Designing a minibinder against a DUF3310 domain-containing protein

The target, a DUF3310 domain-containing protein: MTSSPDYKYNEGALIKELQSYIDSTYGEHYSQNKYQATEFIIDGGHGEGFCIGNILKYAQRYGKKDGYNRKDLLKVLHYAIIALHVHDLREYEKEQFDLFCS

The starting binder, 77 residues long: MTIIEAIREIIELHRKGELSVDKVGELVVELVRDNGGKVDEFLYELLQIASDAADDPSPESAREMARRVMELVDRAQ

Predicted structure:
């Protein structure tokens, strides 16, 4: 039987909330254009700067402009997930290039 | 017609109230796709501006988007 760890910071539930938040953005009409734009940005080689720039934007906004909004933290987390994807794509492409050249 | 000229026309229609922010974003993505998906520095800045407007939709962000796009287009000409 087991299980999850005894999370001290409610990590299990917060990760599920993040999943639900991200899923909900895919149903929104205006988000479709944003995701297509993001794909072009990543394919153009700007993905790391774009993701890190937005992480900084929403982290700096939290607790300032509109107070302590949970959504700013959810945006930070979402861009960090996309940054992991961009990191993995870069490592995969580097591995394929190294194999081609060897 | 150049991509810069097309973007100027799109943003002018938006300022006249003839295109929504969502439609501007759709047309920008279509222009990048028609450019073979190539994203130079101008298109990267344009896509960033559009992304910022989509992340925080509001009348204020729409006006800011229009201002930033006009500045970008003017700089590129």
């Amino acid at each position: 039987m087991t299980s999850s760890p005894d999370y001290k910071y409610n990590e299990g539930a917060l990760i599920k909330e993040l999943q639900s938040y991200i899923d909900s953005t895919y149903g929104e009409h205006y988000s479709q254009n944003k995701y297509q734009a993001t794909e072009f940005i990543i394919d153009g080689g700007h993905g790391e700067g774009f993701c890190i720039g937005n992480i900084l934007k929403y982290a700096q906004r939290y607790g300032k402009k509109d107070g302590y909004n949970r959504k700013d933290l959810l945006k930070v987390l979402h861009y960090a997930i996309i940054a992991l994807h961009v990191h993995d794509l870069r490592e995969y492409e580097k591995e394929q290039f190294d194999l081609f050249c060897s | 017609m150049t991509i810069i000229e097309a973007i100027r026309e799109i943003i002018e229609l938006h300022r006249k109230g003839e295109l929504s922010v969502d439609k501007v974003g759709e047309l920008v993505v279509e222009l990048v796709r028609d450019n073979g998906g190539k994203v130079d520095e101008f298109l990267y800045e344009l896509l960033q501006i559009a992304s910022d407007a989509a992340d925080d939709p509001s009348p204020e962000s729409a006006r800011e988007m229009a201002r930033r796009v006009m500045e970008l287009v003017d700089r590129a000409q």

The site lies on the target's helices. It offers a nonpolar patch formed by A37, F40, I41 and F50, with H46 alongside, and a basic, tyrosine-rich region formed by K34, K57, Y58, R61, K75 and Y79. Target H29, Y30, N33 and Q36 line another stretch. The binder meets these surfaces with its second and third helices and the loop after each.

Every structure here, and every gain, loss or tie, is a computational estimate rather than a measurement. Each candidate is built from, and compared with, the best design so far, called the incumbent. Substitutions always refer to the binder.

1. What is the verdict on V39N with D40E? Both sit in the loop between the second and third helices. Binder V39 rests against target F40 and makes a backbone hydrogen bond to target H46, which binder D40 only grazes. The pair is predicted to be strongly detrimental, and the incumbent stays. N39 makes no lasting contact, E40 merely brushes target G44, and binder Y44 loses its hydrogen bond to the backbone of target F50. A polar amide is probably a poor partner for a phenyl ring, though this candidate cannot separate the two substitutions.

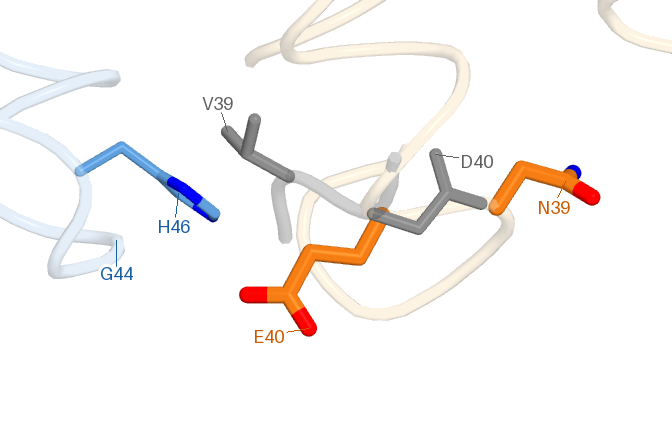
V39N and D40E near target G44 and H46, with the old binder laid onto the new pose; old side chains are gray, new ones orange and target residues blue. The close-ups each come from a single predicted structure, whose polar contacts are dashed; the text follows the consensus of the predictions, so the two can differ.

2. Is binding lost with V39N alone? Again the valine that touches target F40 and H46 is replaced. Yes, predicted binding declines, though less than with the pair, and the candidate is dropped. N39 again lets go of the target, and binder Y44 loses the same hydrogen bond. Binder A54 also leaves target K34, while binder D22 and D55 gain contact with target H29 and Y79, respectively. Asparagine has the same backbone groups as valine, so the lost bond to H46 suggests that the valine side chain helps hold the loop in position.

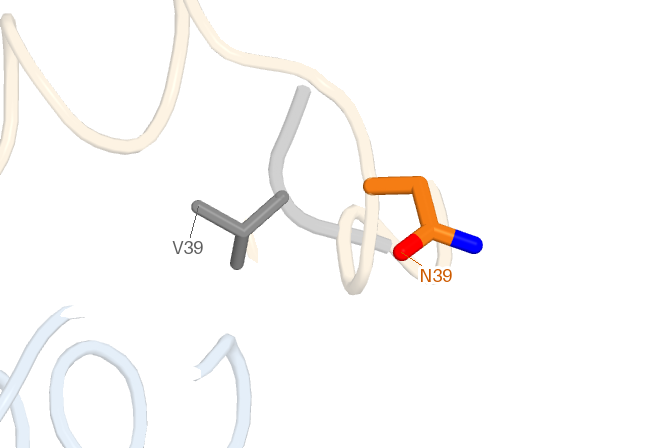
V39N, with the old binder laid onto the new pose and no target residue near enough to draw.

3. Does the variant with V29L and E30Q lose affinity for the target? In the second helix, binder V29 lies against target Q36, A37 and F40, while binder E30 has no regular partner on the target. No, it gains predicted affinity and becomes the incumbent, carrying both substitutions forward. L29 keeps the valine's contacts and also reaches target N33, while Q30 stays out of the interface. The longer nonpolar side chain plausibly fills the space better, but removing the charge at 30 may contribute too.

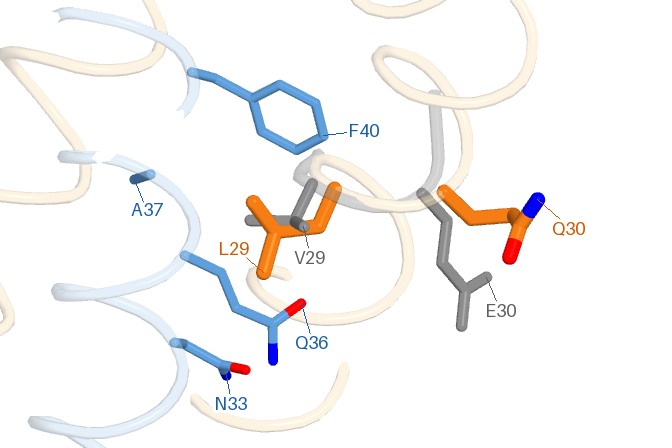
V29L and E30Q with target N33, Q36, A37 and F40.

4. What is the verdict on V32Y with L47M? Binder V32, in the second helix, touches target F40, and binder L47, in the third, sits against target A37 and I41. The prediction is strongly detrimental, so neither is kept. The model cannot place this binder reliably, which leaves no new contacts to interpret. Tyrosine may be too bulky for the valine's space, or flexible methionine may fit less snugly than leucine.

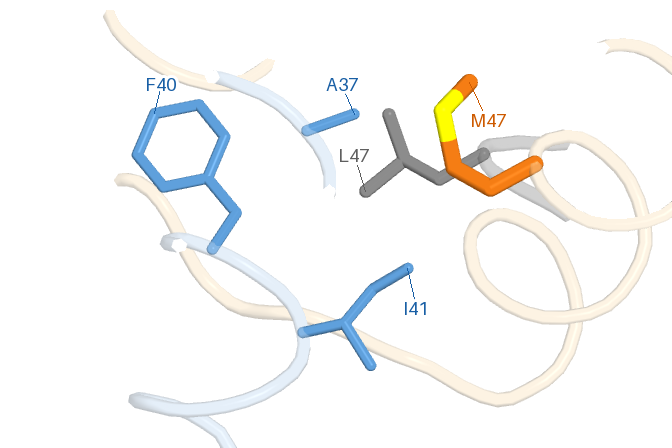
L47M with target A37, F40 and I41.

5. Is binding lost with A54R? This small residue of the binder's third helix nestles against target K34. Yes, predicted binding declines sharply, and the incumbent stands. R54 still touches K34 and adds a hydrogen bond to the backbone of target Y30. However, binder D55 loses its packing against K34 and its salt bridge to target K75, and binder D22 loses its backbone hydrogen bond to target N33. A large cation beside a lysine probably crowds and repels it, costing more than the new bond returns.

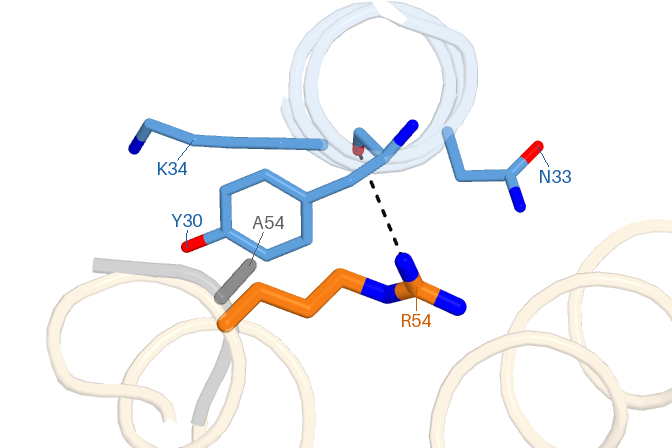
A54R with target Y30, N33 and K34.

6. Does the variant with L29Q and G37R lose affinity? Binder L29 spans target N33, Q36, A37 and F40, while binder G37, in the loop after the second helix, skims F40. Yes, much of the predicted affinity is lost, and both are discarded. No dependable binding arrangement emerges. Glutamine brings a polar group to a largely nonpolar contact, and glycine can adopt loop conformations that arginine finds costly, so either could be responsible.

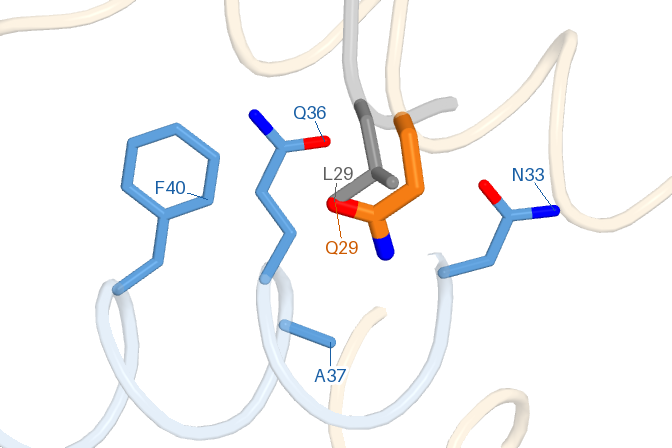
L29Q with target N33, Q36, A37 and F40.

7. What is the verdict on A53N? Binder A53 lies in the third helix and makes no consistent contact with the target. The substitution is predicted to be beneficial, and it joins the incumbent. N53 makes no consistent contact either. Binder D22 even loses its backbone hydrogen bond to target N33, and binder L47 slips off target A37. The contacts do not explain this gain.

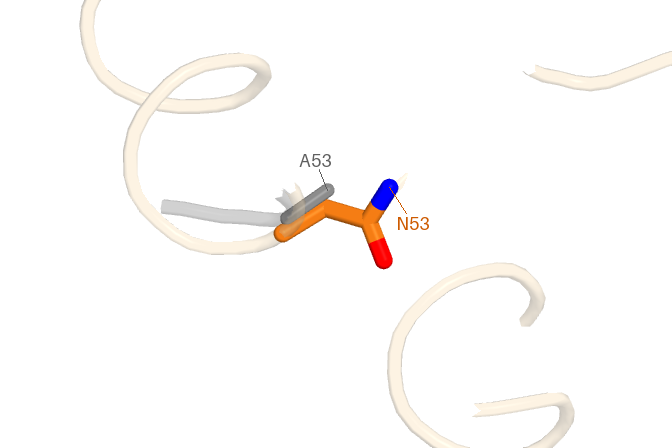
A53N, with no target residue close enough to draw.

8. Is binding lost with L29A and Q48M? Binder L29 covers target N33, Q36, A37 and F40, and binder Q48, in the third helix, now only grazes target F50. Yes, predicted binding falls steeply, and the incumbent is unchanged. A29 reaches only F40, and M48 lightly touches target I41 and F50. Binder V39 gains contact with target G44 and binder L47 returns to target A37, but these do not compensate. The gap left by shrinking leucine is a likely cause, although Q48M may share the blame.

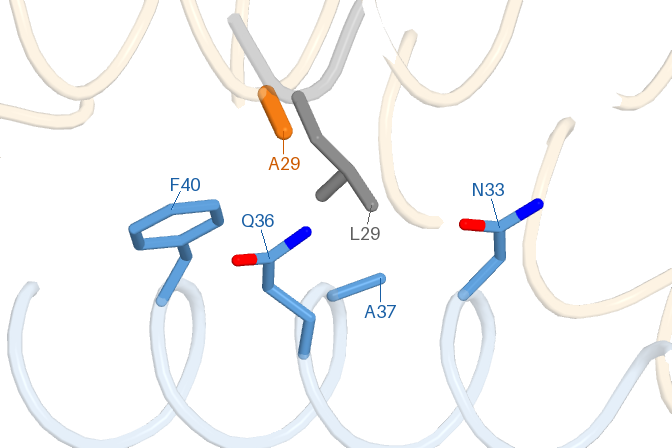
L29A with target N33, Q36, A37 and F40.

9. Does the variant with Y44V and D55R lose affinity? Both are in the third helix. Binder Y44 lies against target I41, H46 and F50 and hydrogen-bonds to the F50 backbone. Binder D55 forms salt bridges with target K34 and K75 and hydrogen bonds with target Y58 and Y79. Yes, the predicted loss is large, and the candidate is set aside. Its position on the target is too uncertain to read contacts from. Putting a positive charge among lysines is a plausible cause, but the simultaneous loss of the tyrosine prevents a firm assignment.

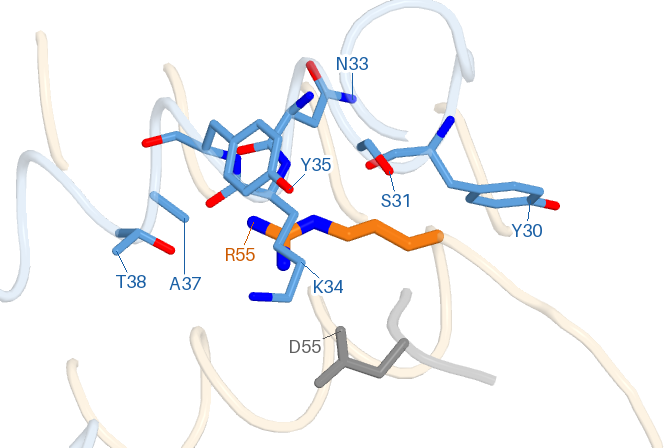
D55R, with the variant laid onto the earlier design's pose, near target Y30, S31, N33, K34, Y35, A37 and T38.

10. What is the verdict on V21L? Binder V21, in the second helix, makes glancing contact with target Y30. The prediction is neutral, so the incumbent keeps its valine. L21 touches Y30 just as lightly, and binder D55 loses its packing against target K34. Extra nonpolar bulk seems to earn little at this edge, where it finds no further surface to cover.

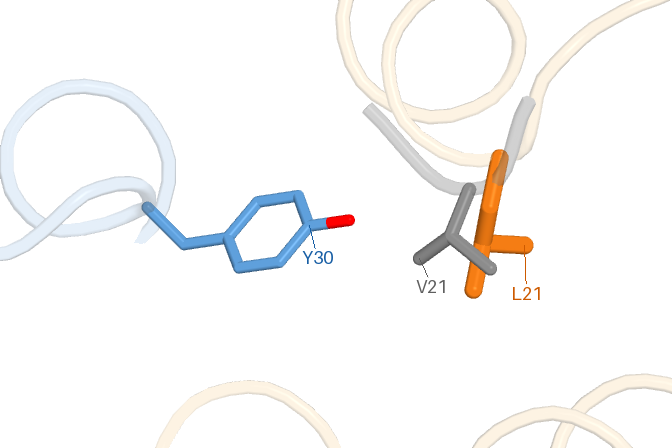
V21L with target Y30.

11. Is binding lost with A50I and S51V? In the third helix, binder A50 has no persistent target contact, and binder S51 touches target F50. No, predicted binding is gained, and both enter the incumbent. V51 lies against target K34 as well as F50, and I50 brushes target N33 and A37. Binder D22 recovers its backbone hydrogen bond to N33, and binder L47 its contact with A37. Valine likely suits the phenyl ring and the lysine's hydrocarbon stem better than serine does, though the credit belongs to the pair.

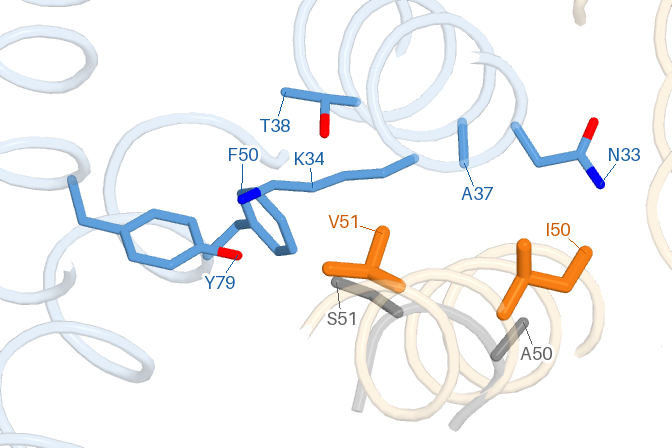
S51V and A50I with target N33, K34, A37, T38, F50 and Y79.

12. Does the variant with D22S and R33T lose affinity? In the second helix, binder D22 touches target H29 and Y30 and makes a backbone hydrogen bond to target N33. Binder R33 hydrogen-bonds to target Q36 and leans on target F40. No, predicted affinity is preserved, but a tie leaves the incumbent in place. S22 retains only the backbone bond, T33 just skims Q36 and F40, and binder V39 loses its packing against target H46. The original polar side chains apparently add little, perhaps because water competes for their partners.

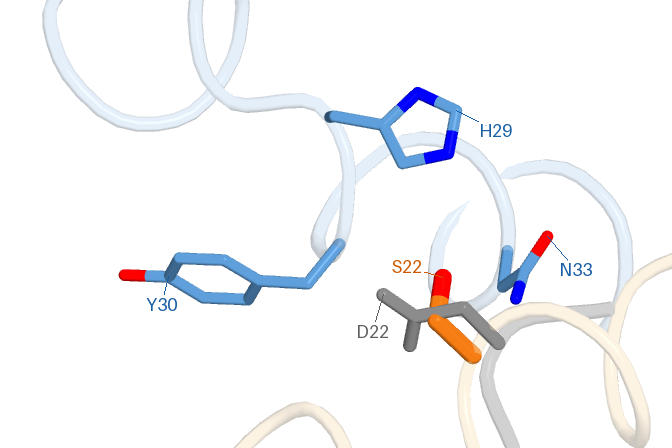
D22S with target H29, Y30 and N33.

13. What is the verdict on E41A with D56E? Binder E41, in the third helix, grazes target H46, and binder D56, in the following loop, forms a salt bridge with target R61. The pair is predicted to be neutral and is not adopted. A41 gives up the faint contact. E56 keeps the salt bridge but comes close to the like charge of target D72. Either acid seems able to serve R61, with the longer one possibly meeting some repulsion.

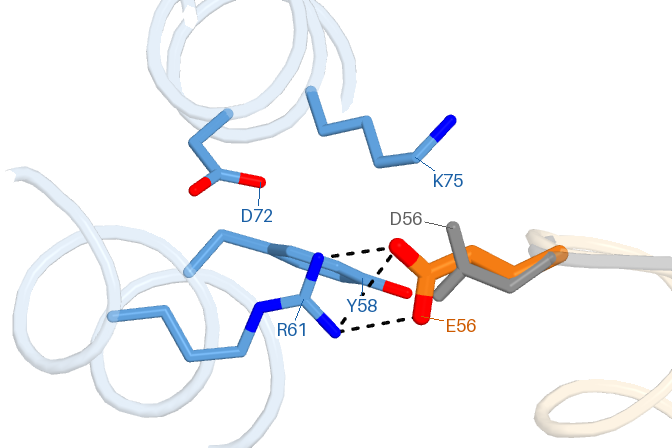
D56E with target Y58, R61, D72 and K75.

14. Is binding lost with E26L and Y44R? Binder E26, in the second helix, lightly touches target H29 and N33, while binder Y44 engages target I41, H46 and F50. No, predicted binding is preserved, and the incumbent remains. L26 settles against N33, and R44 keeps only the contact with H46. Binder Q48 gains a hydrogen bond to target N54, while binder D22 loses its backbone bond to N33. Gains may offset losses here, but the tyrosine is evidently replaceable in this setting, which casts more suspicion on D55R in candidate 9.

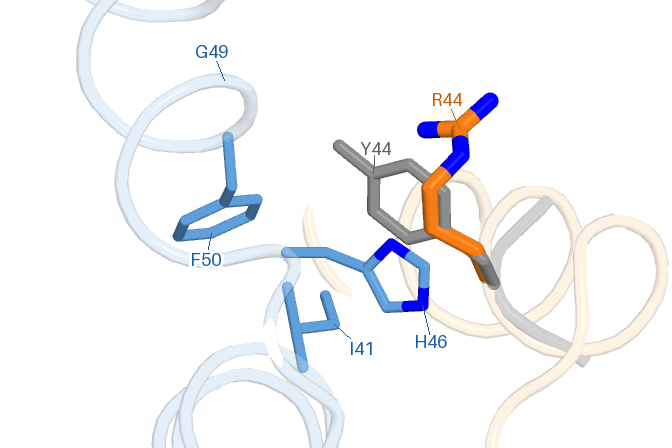
Y44R with target I41, H46, G49 and F50.

15. Does the variant with E26M and D55E lose affinity? Binder E26 skims target H29 and N33. Binder D55 now forms a salt bridge with target K34, hydrogen bonds with target Y58 and Y79, and a backbone hydrogen bond with target K75. No, predicted affinity holds level, and neither substitution is kept. M26 only brushes N33. E55 loses the hydrogen bond to Y58 but adds a salt bridge to K75, keeping the rest. Negative charge probably matters more here than exact length.

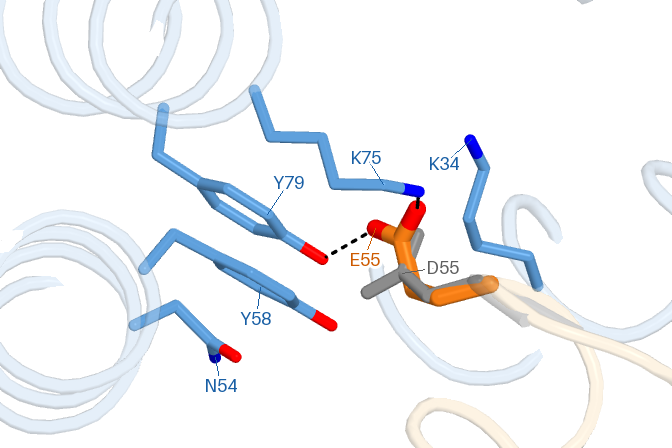
D55E with target K34, N54, Y58, K75 and Y79.

16. What is the verdict on E26D with L29I? Binder E26 sits loosely by target H29 and N33, and binder L29 contacts target N33, Q36, A37 and F40. The prediction is neutral, and the incumbent stays. D26 forms a hydrogen bond to N33. I29 holds Q36 and A37 but loses N33 and F40, and binder R33 loses its hydrogen bond to Q36. Isoleucine may supply enough nonpolar bulk, with the new bond perhaps making up the difference.

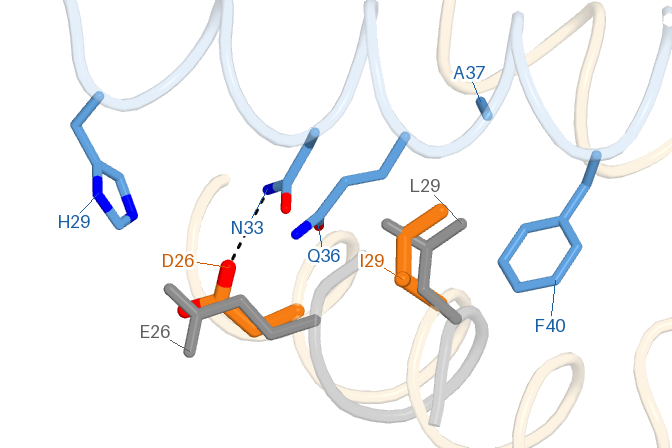
L29I and E26D with target H29, N33, Q36, A37 and F40.

The best design overall is candidate 11, which carries V29L, E30Q, A50I, S51V and A53N. It is predicted to bind far better than the starting design, and its interface is modelled with confidence.

Its sequence is: MTIIEAIREIIELHRKGELSVDKVGELVLQLVRDNGGKVDEFLYELLQIIVDNADDPSPESAREMARRVMELVDRAQ

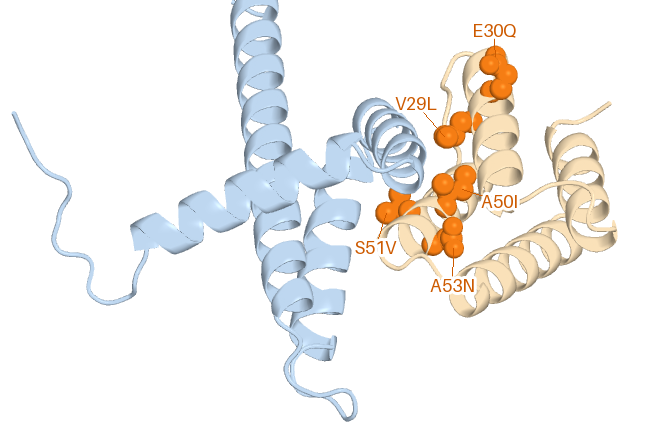
The whole final complex, with the target pale blue, the binder pale orange and the side chains that differ from the start as orange spheres.

The predictions favor a binder that covers the target's nonpolar patch with medium-sized aliphatic side chains. Binder position 29 suits leucine, or possibly isoleucine, against target Q36 and A37. Binder V32 and V39 meet target F40, binder L47 meets target A37 and I41, and binder V51, introduced together with I50, meets target K34 and F50. In the basic region, the predictions favor an acid at binder 55 for target K34 and its neighbours, another at 56 for target R61, and a small residue at 54. Binder D52 pairs with target K57 but is never varied, and N53 helps for reasons the contacts leave open. Binder positions 21, 22, 26, 33 and 41 look tolerant, and 44 accepts arginine alongside E26L.

The clearest things to avoid are asparagine at binder 39 and arginine at 54, each predicted to weaken binding on its own. Alanine or glutamine at 29, tyrosine at 32 and arginine at 55 also look unfavorable, though each appears only together with another substitution.